Engineer: A tyrosine near the end of a target helix has side chains from both antibody chains gathered around it. The target is a CsbD-like domain-containing protein from Ramlibacter, and the binder is an Fv, numbered sequentially along each chain.

Target: MDQVQQLQRWGAAHGAARDAERQAALEGGDVRKKLQQQARALREQADRMHAEIYGQIGRRAELRPSA

Starting Fv: VH: QVQLQESGPGLVKPSETLSLTCTVSGGSIQPIGVLWGWIRQPPGKGLEWIGSIPQYGSAYYNPSLKSRVTISVDTSKNQFSLKMNSMTAADTAVYYCARETYIPSPSDYDSIIVIFDYWGQGTLVTVSS VL: QSALTQPPSVSGAPGQRVAISCTGSSANIGGGYYVHWYQQLPRTAPKLLIYGDSQRASGVPDRFSGSQSGTSASLVITGLQPEDEADYFCQSFDFSDNANVFGTGTKVTVL

Computed backbone of the complex, before any changes:
Amino acid sequence: MDQVQQLQRWGAAHGAARDAERQAALEGGDVRKKLQQQARALREQADRMHAEIYGQIGRRAELRPSA
Amino acid sequence: QVQLQESGPGLVKPSETLSLTCTVSGGSIQPIGVLWGWIRQPPGKGLEWIGSIPQYGSAYYNPSLKSRVTISVDTSKNQFSLKMNSMTAADTAVYYCARETYIPSPSDYDSIIVIFDYWGQGTLVTVSS
Amino acid sequence: QSALTQPPSVSGAPGQRVAISCTGSSANIGGGYYVHWYQQLPRTAPKLLIYGDSQRASGVPDRFSGSQSGTSASLVITGLQPEDEADYFCQSFDFSDNANVFGTGTKVTVL
């Protein structure tokens, strides 16, 4: 998978996390707590994806480890 | 046109905390595909990357500074910030904020390069008693 | 690696050629990381000059050229002009530190 595609996938994961965070902020009580837990999981996933990309950005394709 | 401007105190006492803010104008701090960075330059010396933060998510830090540095974003003010604890005379430097931008590699279509394409004018921070 | 190594200074007369080396290691340039170059006039911020080893940024004259080989990179200025008197920094990425790394800087003096 090339780095442009990896960034696009991260962008989608980031958007999903941001949307979940916004939805949680509109709620209160137990609904908010459940939505916040879901939003944290999505944010952690997006952050892991970006971290995997960041260490390989600026590196020639033939010298990168397999994704 | 995106412009970056550093603000904060020019003088910090030893052992205290530096707090700098970078205000972004002419564009949003929220675009995907950029990071917001801090770079410093001791007088007469080279450049040292401090760290960079994506729009939302965790910052990346120079491991030599990581234990005492925090970078954060305030999207409501279109700003990002640097906090550096335990300042010493060795931390006297010009501090720059900069935009770290992803662009396609000119020699490998499947690769991305990261460059610092917009810089603030810099602010001198002197650590002195 | 905390910094890429550059000569502290180089000099030349107008019209001459100067070359600036940027030496890294297998953890950065030698590991396949592209090299970028910045020009810094006195008391100003650095400005992107060369990126992706050899591509000139917008508005940069063709007398500036870059190359990379092995663990090192080079910036060459031909037809040296008085306005080229500045500090020049290379930059790459170090995968062992997971960090952007800048060169130690080279002052170009025009005689």

Analyst: That is target Y54. The structures and outcomes here all come from computation, with no experimental measurement. Each trial is compared with the parent, the best design so far.

Engineer: What does the substitution light Y33F do?

Analyst: It is predicted to be tolerated, and the parent stays. This CDR-L1 ring loses its hydrogen bond to the backbone of target G55 but still lies against G58 and R59, adding Q56. Heavy-chain contacts with target H14 and R43 also go. The hydroxyl appears dispensable.

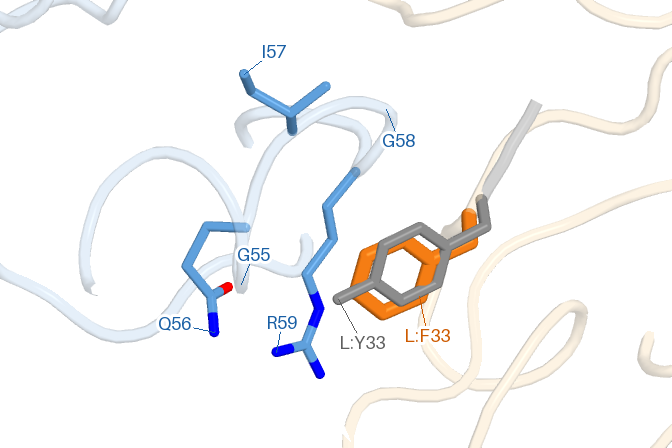
Light Y33F beside target G55 to R59, with the old side chain gray, the new one orange and target residues blue. The close-ups each come from a single predicted structure, whose polar contacts are dashed; some don't hold up in repeat predictions, and the text doesn't count them.

Engineer: And heavy G33F?

Analyst: That is a better predicted binder and becomes the parent. Glycine in CDR-H1 only grazes target W10, whereas phenylalanine rests against both L7 and W10. The ring probably covers hydrophobic helix surface that glycine leaves exposed.

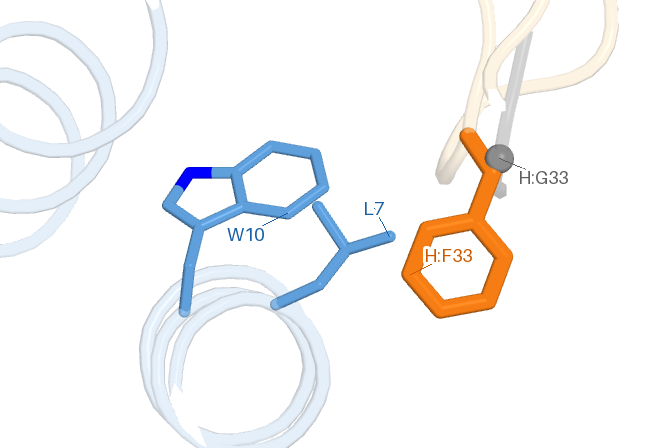
Heavy G33F with target L7 and W10.

Engineer: How does heavy Y60N fare?

Analyst: It is predicted to weaken binding and is dropped. The CDR-H2 tyrosine spans target H50, A51 and Y54, hydrogen bonding to H50 and the A51 backbone. Asparagine retains only the Y54 contact, presumably being too short to reach the rest.

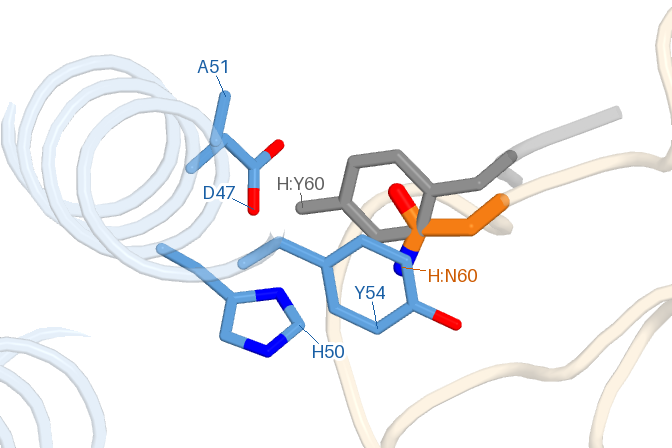
Heavy Y60N with target D47, H50, A51 and Y54.

Engineer: What about heavy P54L, in the same loop?

Analyst: The predicted effect is strongly positive, giving a new parent. Proline has no stable target contact, while leucine nestles against target W10 and H50. Nearby, heavy W49 meets target Y54 and heavy Y102 settles against H50. Heavy Y56 trades packing with target H14 and R43 for a backbone hydrogen bond to R43, and heavy I32 eases off W10. Leucine likely fills a gap, and removing proline may also let the loop adjust.

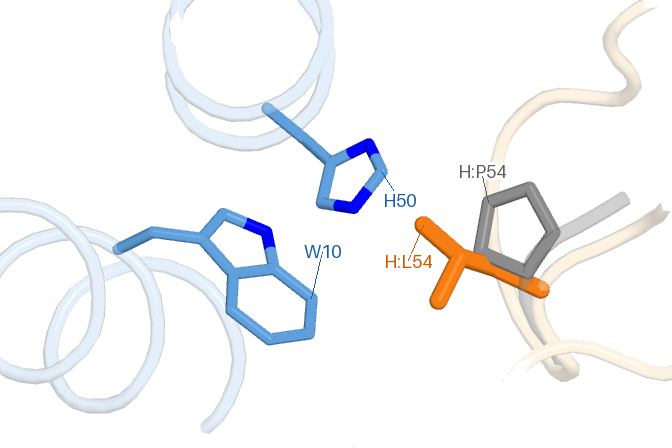
Heavy P54L with target W10 and H50.

Engineer: Suppose heavy D110G and light N100H come together?

Analyst: The pair is predicted to be advantageous, and both are carried forward. In CDR-H3, glycine removes a negative charge close to target D2, and its backbone bonds to V4 as well as Q3. In CDR-L3, histidine preserves asparagine's hydrogen bond to target Y54. Heavy D108 also gains packing with target A61, and the light I29 and G32 backbones gain bonds to R60. Relief of charge repulsion is plausible, but neither substitution is tested alone.

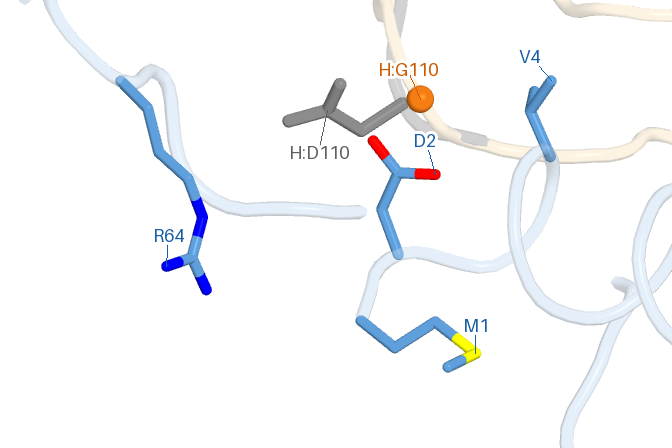
Heavy D110G with target M1, D2, V4 and R64.

Engineer: What comes of heavy E100M?

Analyst: It is a poorer predicted binder, so glutamate stays. That CDR-H3 side chain touches target Y54 and hydrogen bonds to it, while methionine finds no lasting contact. Heavy W49 and Y60 also let go of target Y54 and A51, respectively. New contacts at target G58 and R64 apparently cannot replace a good acceptor for the tyrosine hydroxyl.

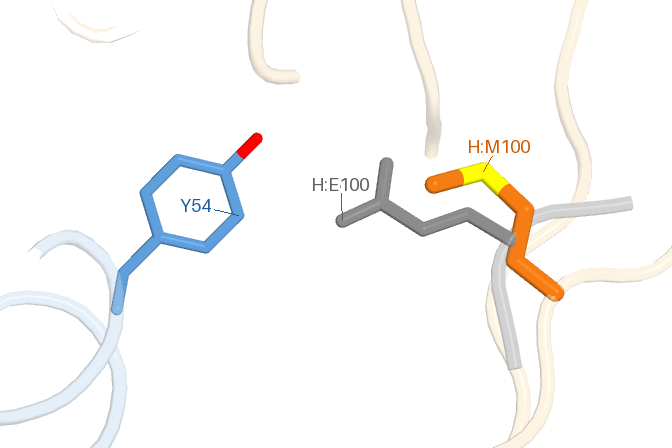
Heavy E100M with target Y54.

Engineer: And the trial of heavy I112L?

Analyst: It is predicted to be damaging and is not kept. Both isomers in CDR-H3 contact target Q3, V4, L7 and I57, with backbone bonds to Q3 and G58, so direct contacts don't explain it. Elsewhere, light-chain packing grows at target G58 and R59, while heavy-chain contacts with Y54, R59 and A61 are lost. Different branching may shift the loop.

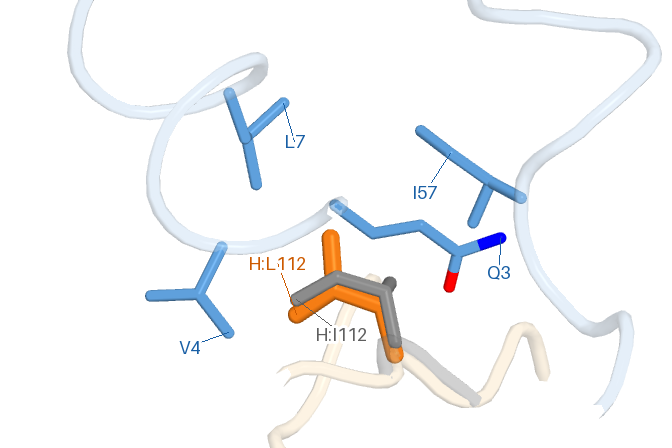
Heavy I112L with target Q3, V4, L7 and I57.

Engineer: How about heavy I32L with light I29N?

Analyst: The predicted effect is neutral, leaving the parent in place. Leucine in CDR-H1 leans on target H14, which isoleucine only brushes. Asparagine in CDR-L1 adds a side-chain hydrogen bond to target R60, but light G32 loses a bond to that arginine, so the changes may cancel.

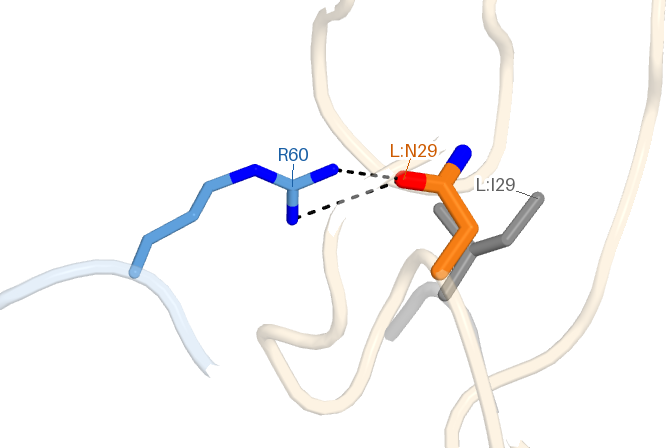
Light I29N with target R60.

Engineer: What does heavy D108E change?

Analyst: Predicted binding is about the same, and aspartate stays. The longer CDR-H3 side chain keeps its contacts with target A61 and reaches R60. Heavy W49 and Y102 lose packing against target Y54 and H50, respectively, perhaps offsetting that gain.

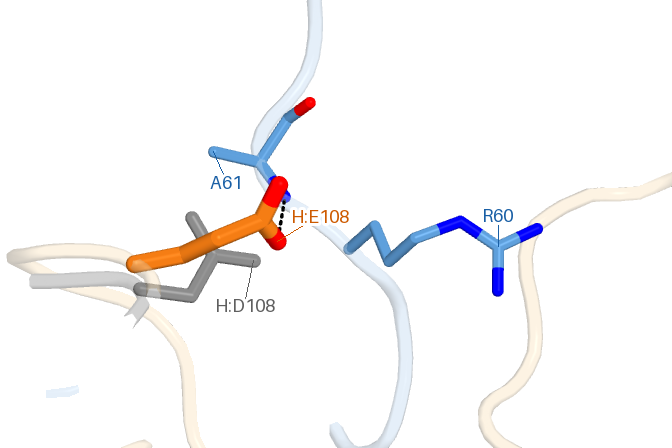
Heavy D108E with target R60 and A61.

Engineer: And heavy Y102K?

Analyst: Lysine is predicted to be tolerated, though it is not adopted. Like tyrosine at this CDR-H3 position, it lies along target L7 and I57 and hydrogen bonds to H50, losing only the packing against H50. A nonpolar stem with a polar tip seems sufficient.

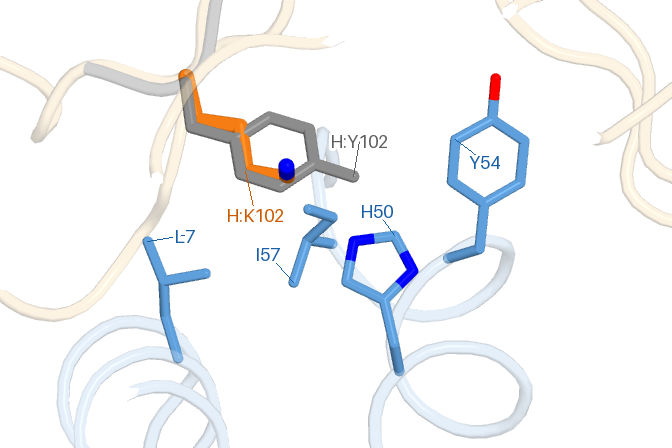
Heavy Y102K with target L7, H50, Y54 and I57.

Engineer: What happens with heavy G57P?

Analyst: The predicted effect is negative, so glycine remains. Either residue hardly meets target D47, but the surrounding CDR-H2 contacts change. Heavy Y56 loses packing with target R18 and its backbone bond to R43, while heavy Q55 and S58 pick up R43 and D47. Light G32 also loses a bond to target R60. Proline's restricted backbone may distort the turn.

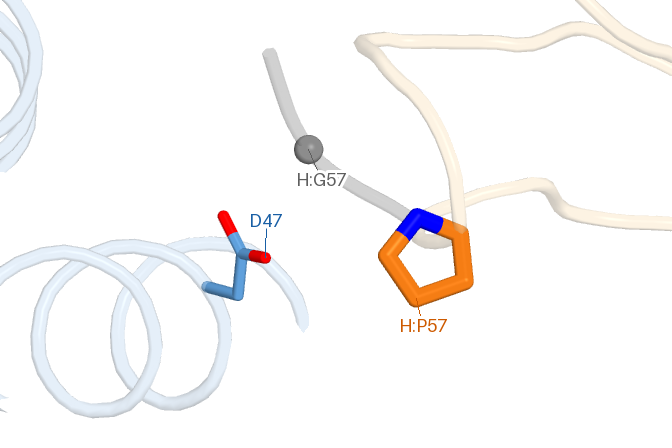
Heavy G57P near target D47, with the old binder overlaid on the new pose.

Engineer: And its neighbor, heavy Y56F?

Analyst: It is an equivalent predicted binder, and the parent stands. The hydrogen bond to target R18 disappears, but the ring still rests on R18 and the backbone still bonds to R43. That suggests the hydroxyl contributes little.

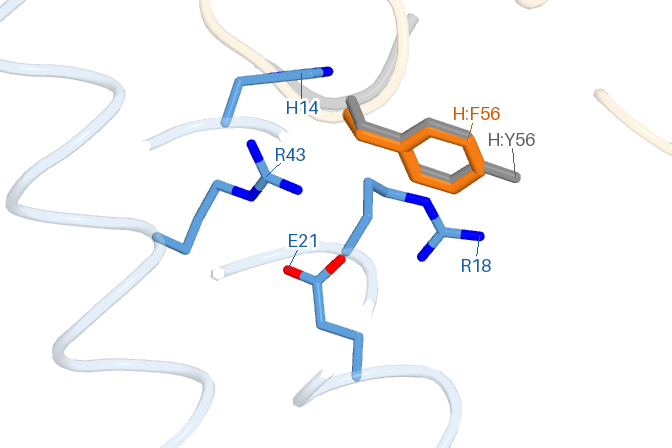
Heavy Y56F with target H14, R18, E21 and R43.

Engineer: What about heavy Y60W plus light Y34V?

Analyst: Together they are predicted to weaken binding, and neither is kept. Tryptophan covers the same target residues as tyrosine but lacks its bonds to H50 and the A51 backbone. Valine in CDR-L1 holds target G58 but gives up R59 and R60. Among other shifts, heavy W49 loses its packing with target Y54 and heavy E100 its hydrogen bond. Either substitution, or both, could be responsible.

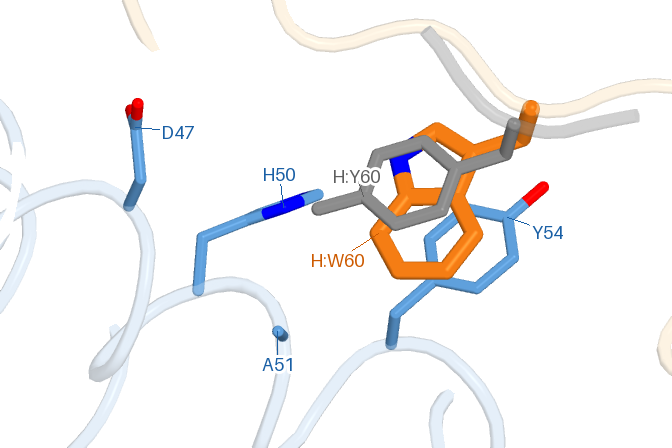
Heavy Y60W with target D47, H50, A51 and Y54.

Engineer: How do heavy I32R and light G32A fare together?

Analyst: They are predicted to be tolerated, without displacing the parent. Arginine skims target G11, much as isoleucine skims W10 and H14. Alanine keeps glycine's hydrogen bonds to target R60, probably because they need only the binder's backbone.

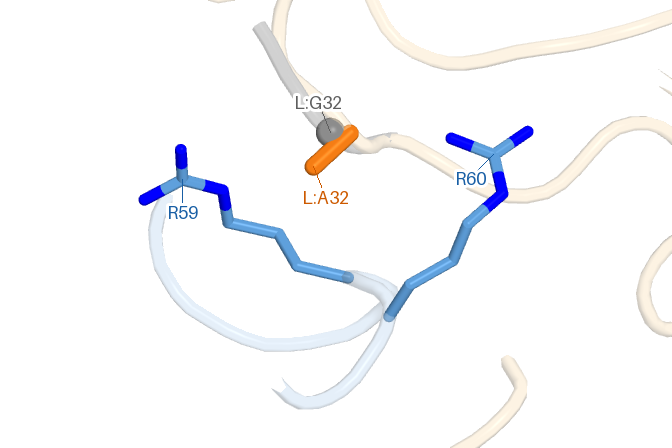
Light G32A with target R59 and R60.

Engineer: And heavy Y102K combined with light G32D?

Analyst: The predicted effect is neutral, so neither is carried forward. Lysine again retains target L7, I57 and the bond to H50. Aspartate adds a salt bridge to target R60, while heavy W49 loses Y54. Light D53 already pairs with that arginine, so another acid may offer little.

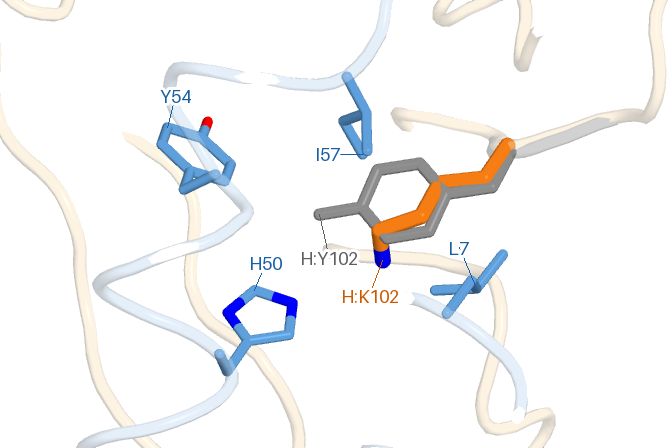
Heavy Y102K, from the paired trial, with target L7, H50, Y54 and I57.

Engineer: Which design comes out best overall?

Analyst: The one carrying heavy G33F, P54L and D110G with light N100H. It is a far better predicted binder than the start, and its interface is modelled with confidence.

Final Fv: VH: QVQLQESGPGLVKPSETLSLTCTVSGGSIQPIFVLWGWIRQPPGKGLEWIGSILQYGSAYYNPSLKSRVTISVDTSKNQFSLKMNSMTAADTAVYYCARETYIPSPSDYGSIIVIFDYWGQGTLVTVSS VL: QSALTQPPSVSGAPGQRVAISCTGSSANIGGGYYVHWYQQLPRTAPKLLIYGDSQRASGVPDRFSGSQSGTSASLVITGLQPEDEADYFCQSFDFSDNAHVFGTGTKVTVL

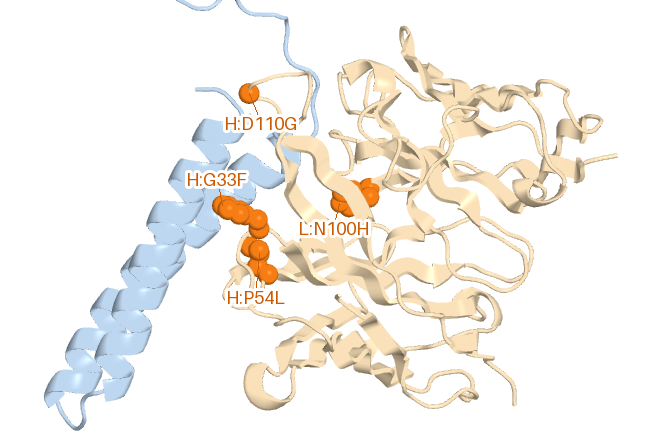
The final complex, with the target pale blue, the binder pale orange and side chains that differ from the start as orange spheres.

Engineer: So what does this target want from a binder?

Analyst: The predictions favor hydrophobic cover over target L7, W10 and H50, from phenylalanine at heavy 33 and especially leucine at heavy 54. Around target H50 and Y54, they favor packing combined with hydrogen bonds, from tyrosine at heavy 60 and glutamate at heavy 100. Isoleucine at heavy 112 suits the patch of target V4, L7 and I57. Glycine at heavy 110, near acidic target D2, is favored jointly with histidine at light 100.

CDR-L1 holds target G58 to R60 largely through its backbone, and extra side-chain partners for R60 bring no clear predicted gain. Heavy 32, heavy 102 and light 32 accept some variety, and the hydroxyls at heavy 56 and light 33 look optional. The predictions argue against asparagine at heavy 60, methionine at heavy 100, leucine at heavy 112, proline at heavy 57, and tryptophan at heavy 60 paired with valine at light 34.